Researcher: Which surface does this minibinder cover on its target, a flavodoxin-like protein from an unclassified Veillonella?

Target sequence: MKNILIVTGHTHEENSVANKEILALLKEKYPKAEFDRLEVLYGDYKINVEAEREKLLWADTIVIQSPLFWYSLTSLIMRWFEEVFTYGWAYGADTYAVAGKDMVVGLTAACGNDEYALHGDKGITIDEIFKTCEATCKFCKMNFKGGVFTGNMLYTGEDVQLQVIHRQAKEHCDQLVQYIDA

Starting binder: QTAKEFAEEQAKKMFKNGLQGKSVEKLAEEVTEVFLELKEKEGVELSEEEKENAYLDIVEIISKLKEELSQ

Predicted starting complex, target first:
């Protein structure tokens, strides 16, 4: 049985309808997964490095689920990498504490999927954004299993939009599961 | 023509004509009604699941375009 750690760090969680739906579906699929909700634990950005490393050592698969902010993960998830994945633990000095572990990354955005297509309005493709995750994994000798991006996750207060979000969250979660179970 | 393509065309026309004040739900219902009428006239039969997915596709596109106009 795989030990699955699901990491989130939504800096504005009260407004993240899409993230809540995806996490609920992942919990339903993997009732024994550990949910590492950085936004709950570290709202002050003071990361407990030892506690996080214990979770990472336990995990076989690390799933990062994040909105796409400024072409990247949230600031809190990036702080978690910066503080936890340091020289002499995650890489360097012949120490690769997370080596061999799998990583799967899920990204959501309110904007349309076509904006991150080749020649899209963002000037960068979603594959190029996922290359940064793959590079991080390669550097730490982890296995990047894949990334899932789902756009049009827009909620502006109308209940009908929640139906779309639920459908898109289900498709997003199904794709994450394919990478997790591979 | 897909429901998403149809929604994009119809929403742009509706917003050019000043209908952006309507809710996403109302706009989506109107666009979906026309879409389904056209499919019926073309002799295309859609299952109930296909009709629901077309509606949600239309909601998705209208939500996106309406928000873009509010920028």
């Amino acid at each position: 049985m795989k030990n699955i750690l699901i990491v989130t760090g939504h800096t504005h969680e009260e407004n993240s309808v899409a993230n809540k739906e995806i996490l609920a579906l992942l919990k339903e699929k993997y009732p024994k997964a550990e949910f590492d909700r950085l936004e709950v634990l570290y709202g002050d950005y003071k990361i407990n490095v030892e506690a996080e490393r214990e979770k990472l050592l336990w995990a076989d698969t690390i799933v990062i689920q994040s909105p796409l902010f400024w072409y990247s993960l949230t600031s809190l998830i990036m702080r978690w990498f910066e503080e936890v994945f340091t020289y002499g633990w995650a890489y360097g000095a012949d120490t690769y504490a997370v080596a061999g572990k799998d990583m799967v990354v899920g990204l959501t955005a309110a904007c349309g999927n076509d904006e991150y297509a080749l020649h899209g309005d963002k000037g960068i493709t979603i594959d190029e954004i996922f290359k940064t995750c793959e590079a991080t994994c390669k550097f730490c000798k982890m296995n990047f299993k894949g990334g899932v991006f789902t756009g049009n996750m827009l909620y502006t207060g109308e209940d009908v939009q929640l139906q779309v979000i639920h459908r898109q969250a289900k498709e997003h979660c199904d794709q994450l599961v394919q990478y997790i179970d591979a | 023509q897909t429901a998403k393509e149809f929604a994009e065309e119809q929403a742009k026309k509706m917003f050019k004509n000043g209908l952006q004040g309507k809710s996403v739900e109302k706009l989506a219902e109107e666009v979906t009604e026309v879409f389904l009428e056209l499919k019926e006239k073309e002799g295309v039969e859609l299952s109930e699941e296909e009709k629901e997915n077309a509606y949600l596709d239309i909601v998705e596109i209208i939500s996106k375009l309406k928000e873009e106009l509010s920028q």

Modeller: It covers a target helix bearing V160, Q161, V164 and R167, and the preceding loop with N152, L154 and E158. The binder uses mainly its third helix and the start of its second. It has 71 residues, so higher numbers always belong to the target. All structures and outcomes here are computed, not measured.

Researcher: In the first round, if the binder carries E67Y, does binding get stronger?

Modeller: Yes, it is predicted to strengthen, and this becomes the current lead. Near the end of helix 3, glutamate rests against target L154, while tyrosine reaches both L154 and T156. Its broad ring probably covers this loop better than a charged side chain does.

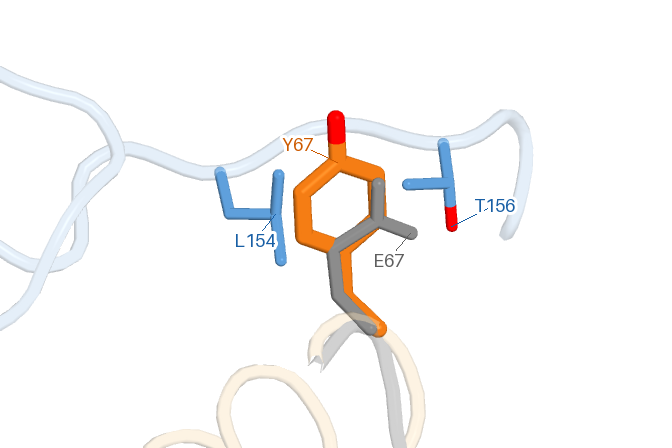
E67Y beside target L154 and T156, with the old side chain gray, the new one orange and target residues blue. In every panel, a dashed line is a polar contact in that particular model; the text goes by what most predictions agree on, which may be fewer bonds.

Researcher: How does predicted affinity change with V24F/E60K?

Modeller: It falls sharply. In the current lead, V24 on helix 2 touches target E158 and V160. E60 on helix 3 hydrogen-bonds to N152 and Q168, touches V164 and forms a salt bridge with R167. The variant cannot be placed reliably. Phenylalanine may crowd the site or lysine may repel R167, but their effects cannot be separated.

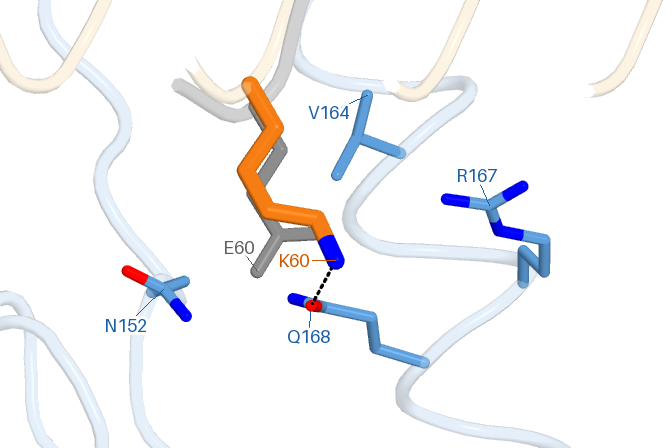
E60K with target N152, V164, R167 and Q168.

Researcher: Does E60D retain, exceed or fall short of the current lead's binding?

Modeller: It falls short in the prediction. Aspartate keeps the charge and the hydrogen bond to target N152, but loses V164, R167 and Q168, presumably because it is one carbon shorter. Binder K64 also loses its salt bridge to target D114.

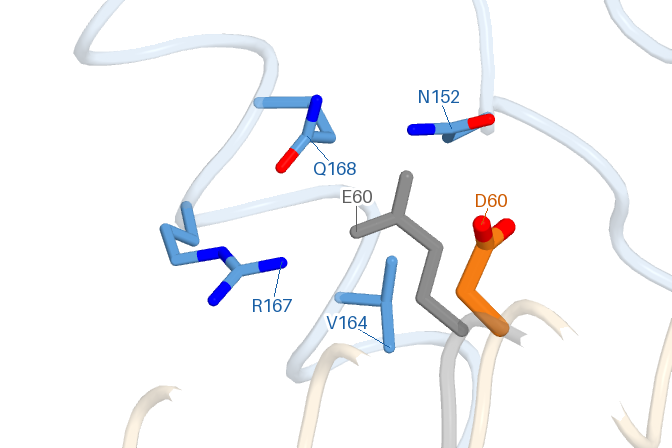
E60D with target N152, V164, R167 and Q168.

Researcher: Would L19M bind more weakly or more strongly?

Modeller: Probably neither; modelled binding is roughly equal, so L19 stays. Neither side chain makes a lasting target contact from this binder loop, which likely explains the indifference.

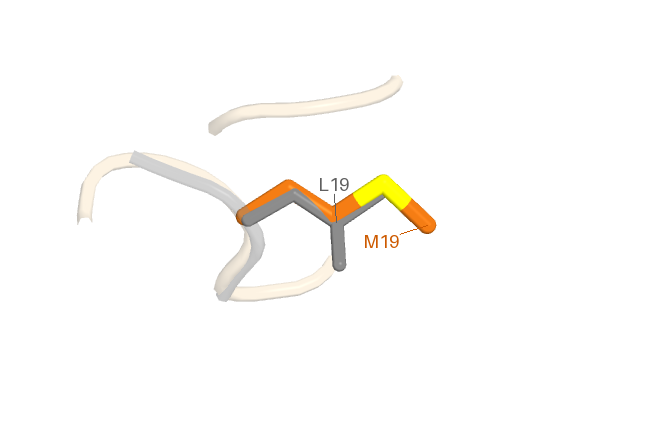
L19M, with no target residue near enough to be drawn.

Researcher: Should we expect V24I/E60I to improve the binder?

Modeller: No, expect no meaningful change, and the pair is not kept. I24 preserves valine's contacts and adds target Q161. I60 still lies against N152 and V164 but gives up glutamate's hydrogen bonds and salt bridge. Binder E25 loses its backbone hydrogen bond to E158, and K64 its pairing with D114. Gains in packing may offset these polar losses.

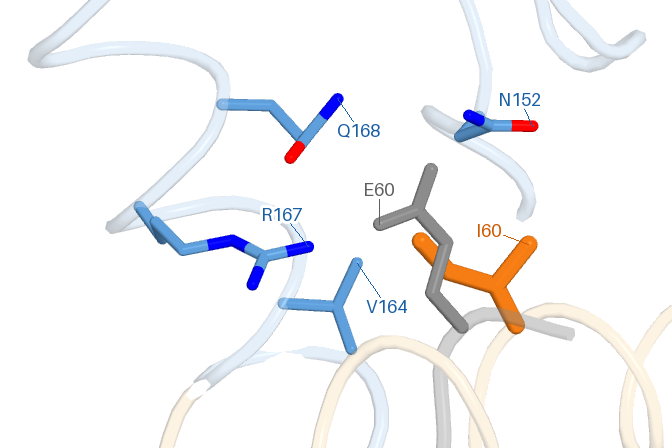
E60I with target N152, V164, R167 and Q168.

Researcher: If the binder carries N53I, does it bind more strongly?

Modeller: No, predicted binding weakens greatly. N53, on helix 3, holds target R167 through both backbone and side-chain hydrogen bonds, whereas isoleucine only grazes it. A nonpolar side chain cannot hydrogen-bond, and its branching may disturb the backbone contact too.

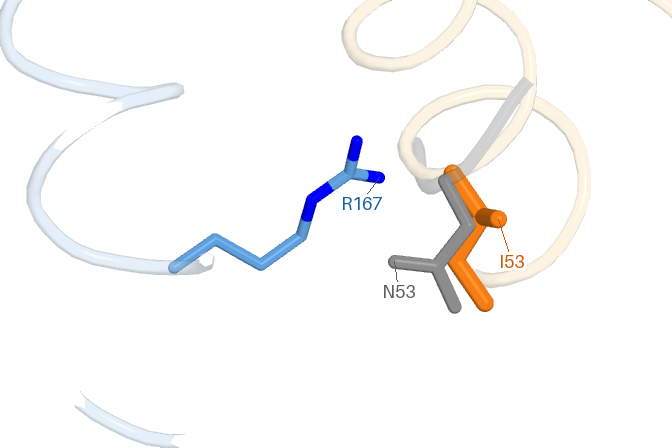
N53I beside target R167.

Researcher: What does E60H/K64R do to predicted affinity?

Modeller: It holds steady, and the current lead stands. Histidine keeps the packing against target N152 and V164 without glutamate's polar links. One helical turn along, arginine preserves the salt bridge to D114 and also touches N152. This again suggests that position 60 can do without a negative charge.

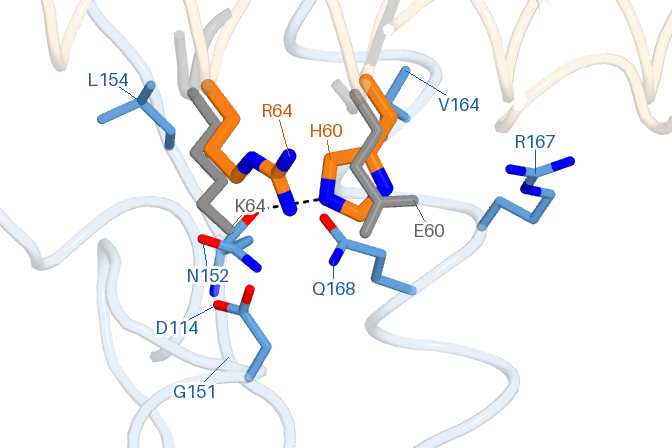
E60H/K64R among target residues including D114, N152, V164 and R167.

Researcher: Does L56Q/K64H match the current lead, exceed it or fall short?

Modeller: It is predicted to fall far short. L56, on helix 3, lies against target Q163, V164 and R167, while K64 pairs with D114. No dependable bound arrangement emerges for the variant. Glutamine makes a hydrophobic contact polar, and histidine is mostly uncharged, so either replacement could be responsible.

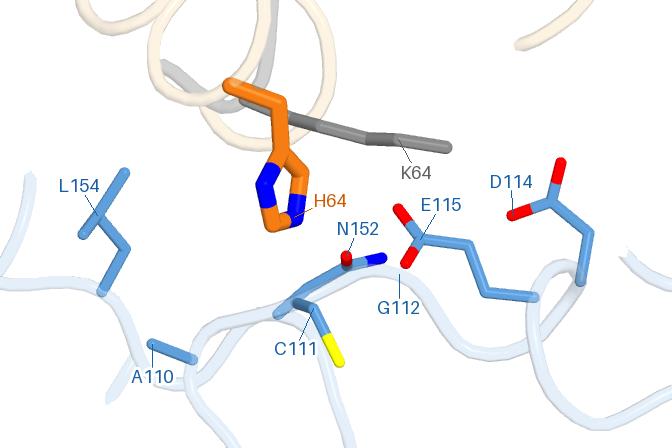
K64H, with the variant laid onto the earlier design's pose, near target D114, E115, N152 and L154.

Researcher: Would K22N/E60I bind more weakly or more strongly?

Modeller: More strongly, the prediction says, and both replacements join Y67 in the current lead. Position 22, in a binder loop, has no persistent target contact before or after. I60 sits against N152 and V164, while glutamate's polar links and the bridge from K64 to D114 disappear. Isoleucine plausibly suits the nonpolar V164, but E60I brings no net gain alongside V24I. The contacts do not settle why this pair helps, and neither replacement earns the credit alone.

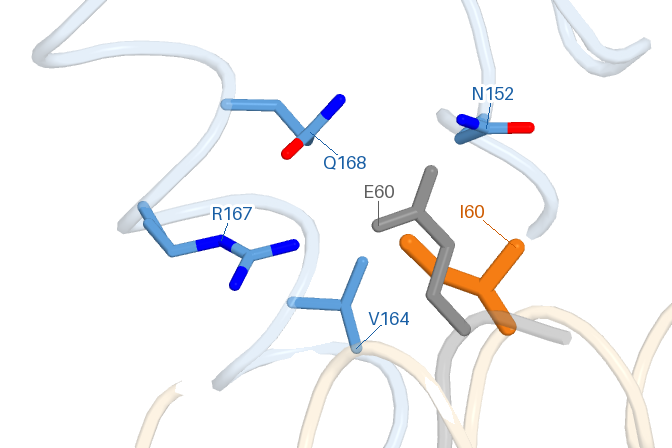
E60I beside target N152, V164, R167 and Q168.

Researcher: Should we expect an improvement from V59Y?

Modeller: No, expect a steep decline. V59, on helix 3, nestles against target V160 and V164, and with tyrosine the binder has no convincing placement. The ring is probably too large for this close meeting of valines.

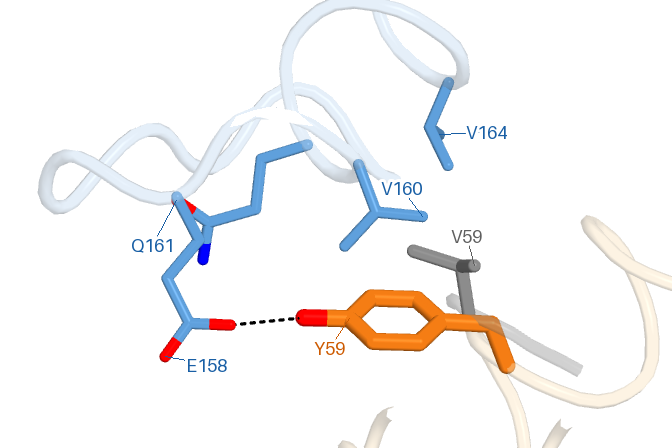
V59Y with target E158, V160, Q161 and V164.

Researcher: With S23T, does binding get stronger?

Modeller: No, predicted binding stays about the same, so S23 remains. From the loop just before helix 2, serine brushes target E158. Threonine's extra methyl group makes fuller contact, apparently too little to matter.

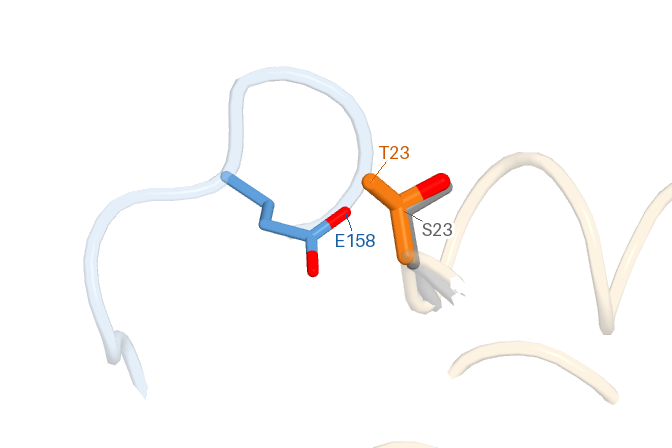
S23T beside target E158.

Researcher: How does predicted affinity respond to L56S/V59S?

Modeller: It drops steeply. Together, L56 and V59 cover target V160, Q163, V164 and R167, and with two serines the bound position becomes uncertain. Small polar side chains likely strip away the hydrophobic centre of the interface, though this round cannot apportion the loss.

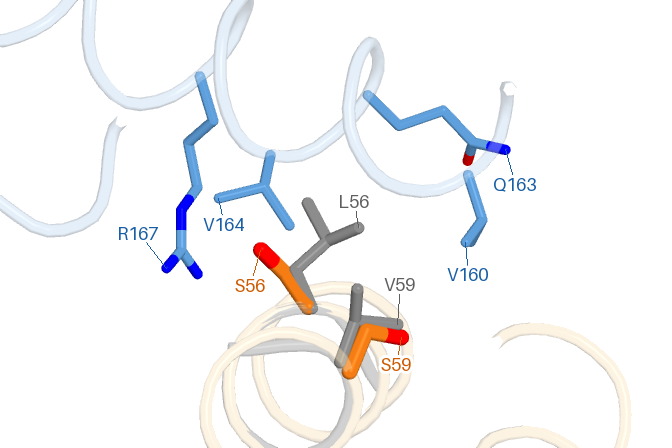
L56S/V59S, laid onto the earlier design's pose, with target V160, Q163, V164 and R167.

Researcher: Does N53W retain, exceed or fall short of the current lead's binding?

Modeller: Its computed binding falls short. Tryptophan keeps the backbone hydrogen bond to target R167 and leans on R167 and E171, but loses asparagine's side-chain hydrogen bond. Taken with N53I, this suggests that nonpolar bulk does not make up for that polar contact.

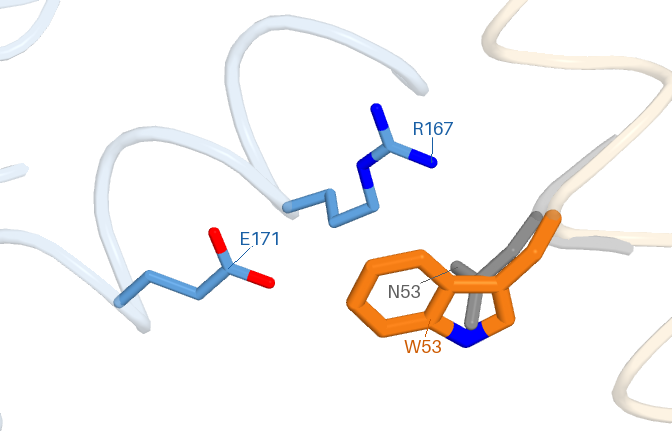
N53W with target R167 and E171.

Researcher: Would D57K make binding weaker or stronger?

Modeller: Weaker, by the prediction. D57, on helix 3, forms a salt bridge with target R167, whereas lysine finds no stable partner. Binder N53 also loses its backbone bond to R167, and L56 its contact with Q163. A positive charge facing arginine probably unsettles the neighbouring contacts.

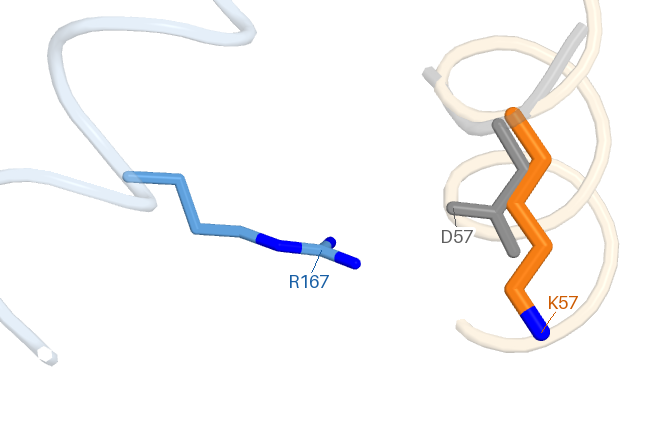
D57K beside target R167.

Researcher: If we introduce K4Y/V24I, should the binder improve?

Modeller: No, expect no meaningful change, and the current lead stays. On helix 1, K4 hardly reaches target N152, while tyrosine hydrogen-bonds to it. I24 keeps its contacts with E158 and V160 and again adds Q161. Why these additions bring no gain is not evident from the contacts.

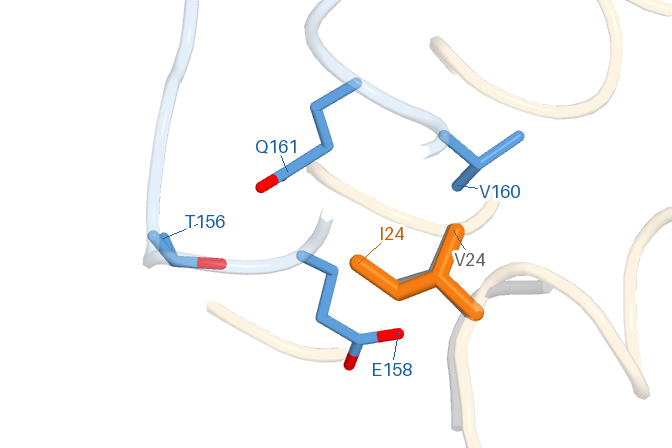
V24I with target T156, E158, V160 and Q161.

Researcher: Which design comes out best overall?

Modeller: The one carrying K22N/E60I/E67Y. Its predicted binding is far better than that of the starting design, and its interface is modelled with confidence.

Final sequence: QTAKEFAEEQAKKMFKNGLQGNSVEKLAEEVTEVFLELKEKEGVELSEEEKENAYLDIVIIISKLKYELSQ

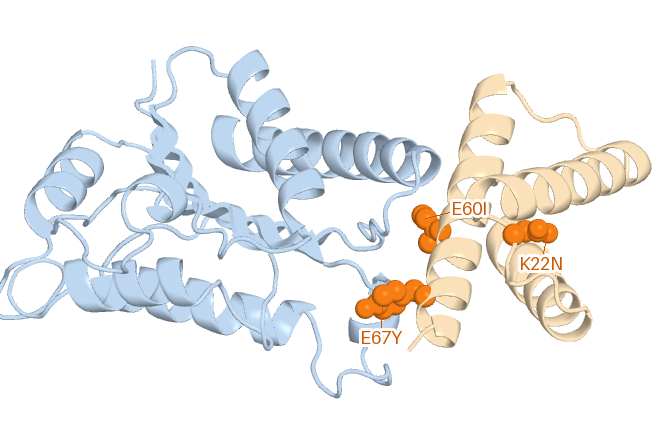
The whole final complex, with the target pale blue, the binder pale orange and the side chains of K22N/E60I/E67Y as orange spheres.

Researcher: What does this target want from a binder?

Modeller: The predictions favor a compact hydrophobic centre, with binder L56 and V59 over the target helix around V160 and V164. Beside it, they favor polar partners for target R167: a hydrogen-bonding asparagine at 53 and a negative charge at 57.

Position 60 appears to need a side chain that reaches both N152 and V164, with no requirement for charge; the best design has isoleucine there, together with N22. At 67, tyrosine is favored over glutamate against L154. That design also keeps backbone hydrogen bonds from V24 and E25 to E158, a hydrogen bond from S63 to Q161, and Y55 against V160, while K64 pairs with E115. No round isolates the worth of these contacts.

The predictions argue against a large ring at 59, isoleucine or tryptophan at 53, a positive charge at 57 and the short aspartate at 60. On the evidence of paired replacements only, they also disfavor making the centre polar, or combining a bulky ring at 24 with lysine at 60.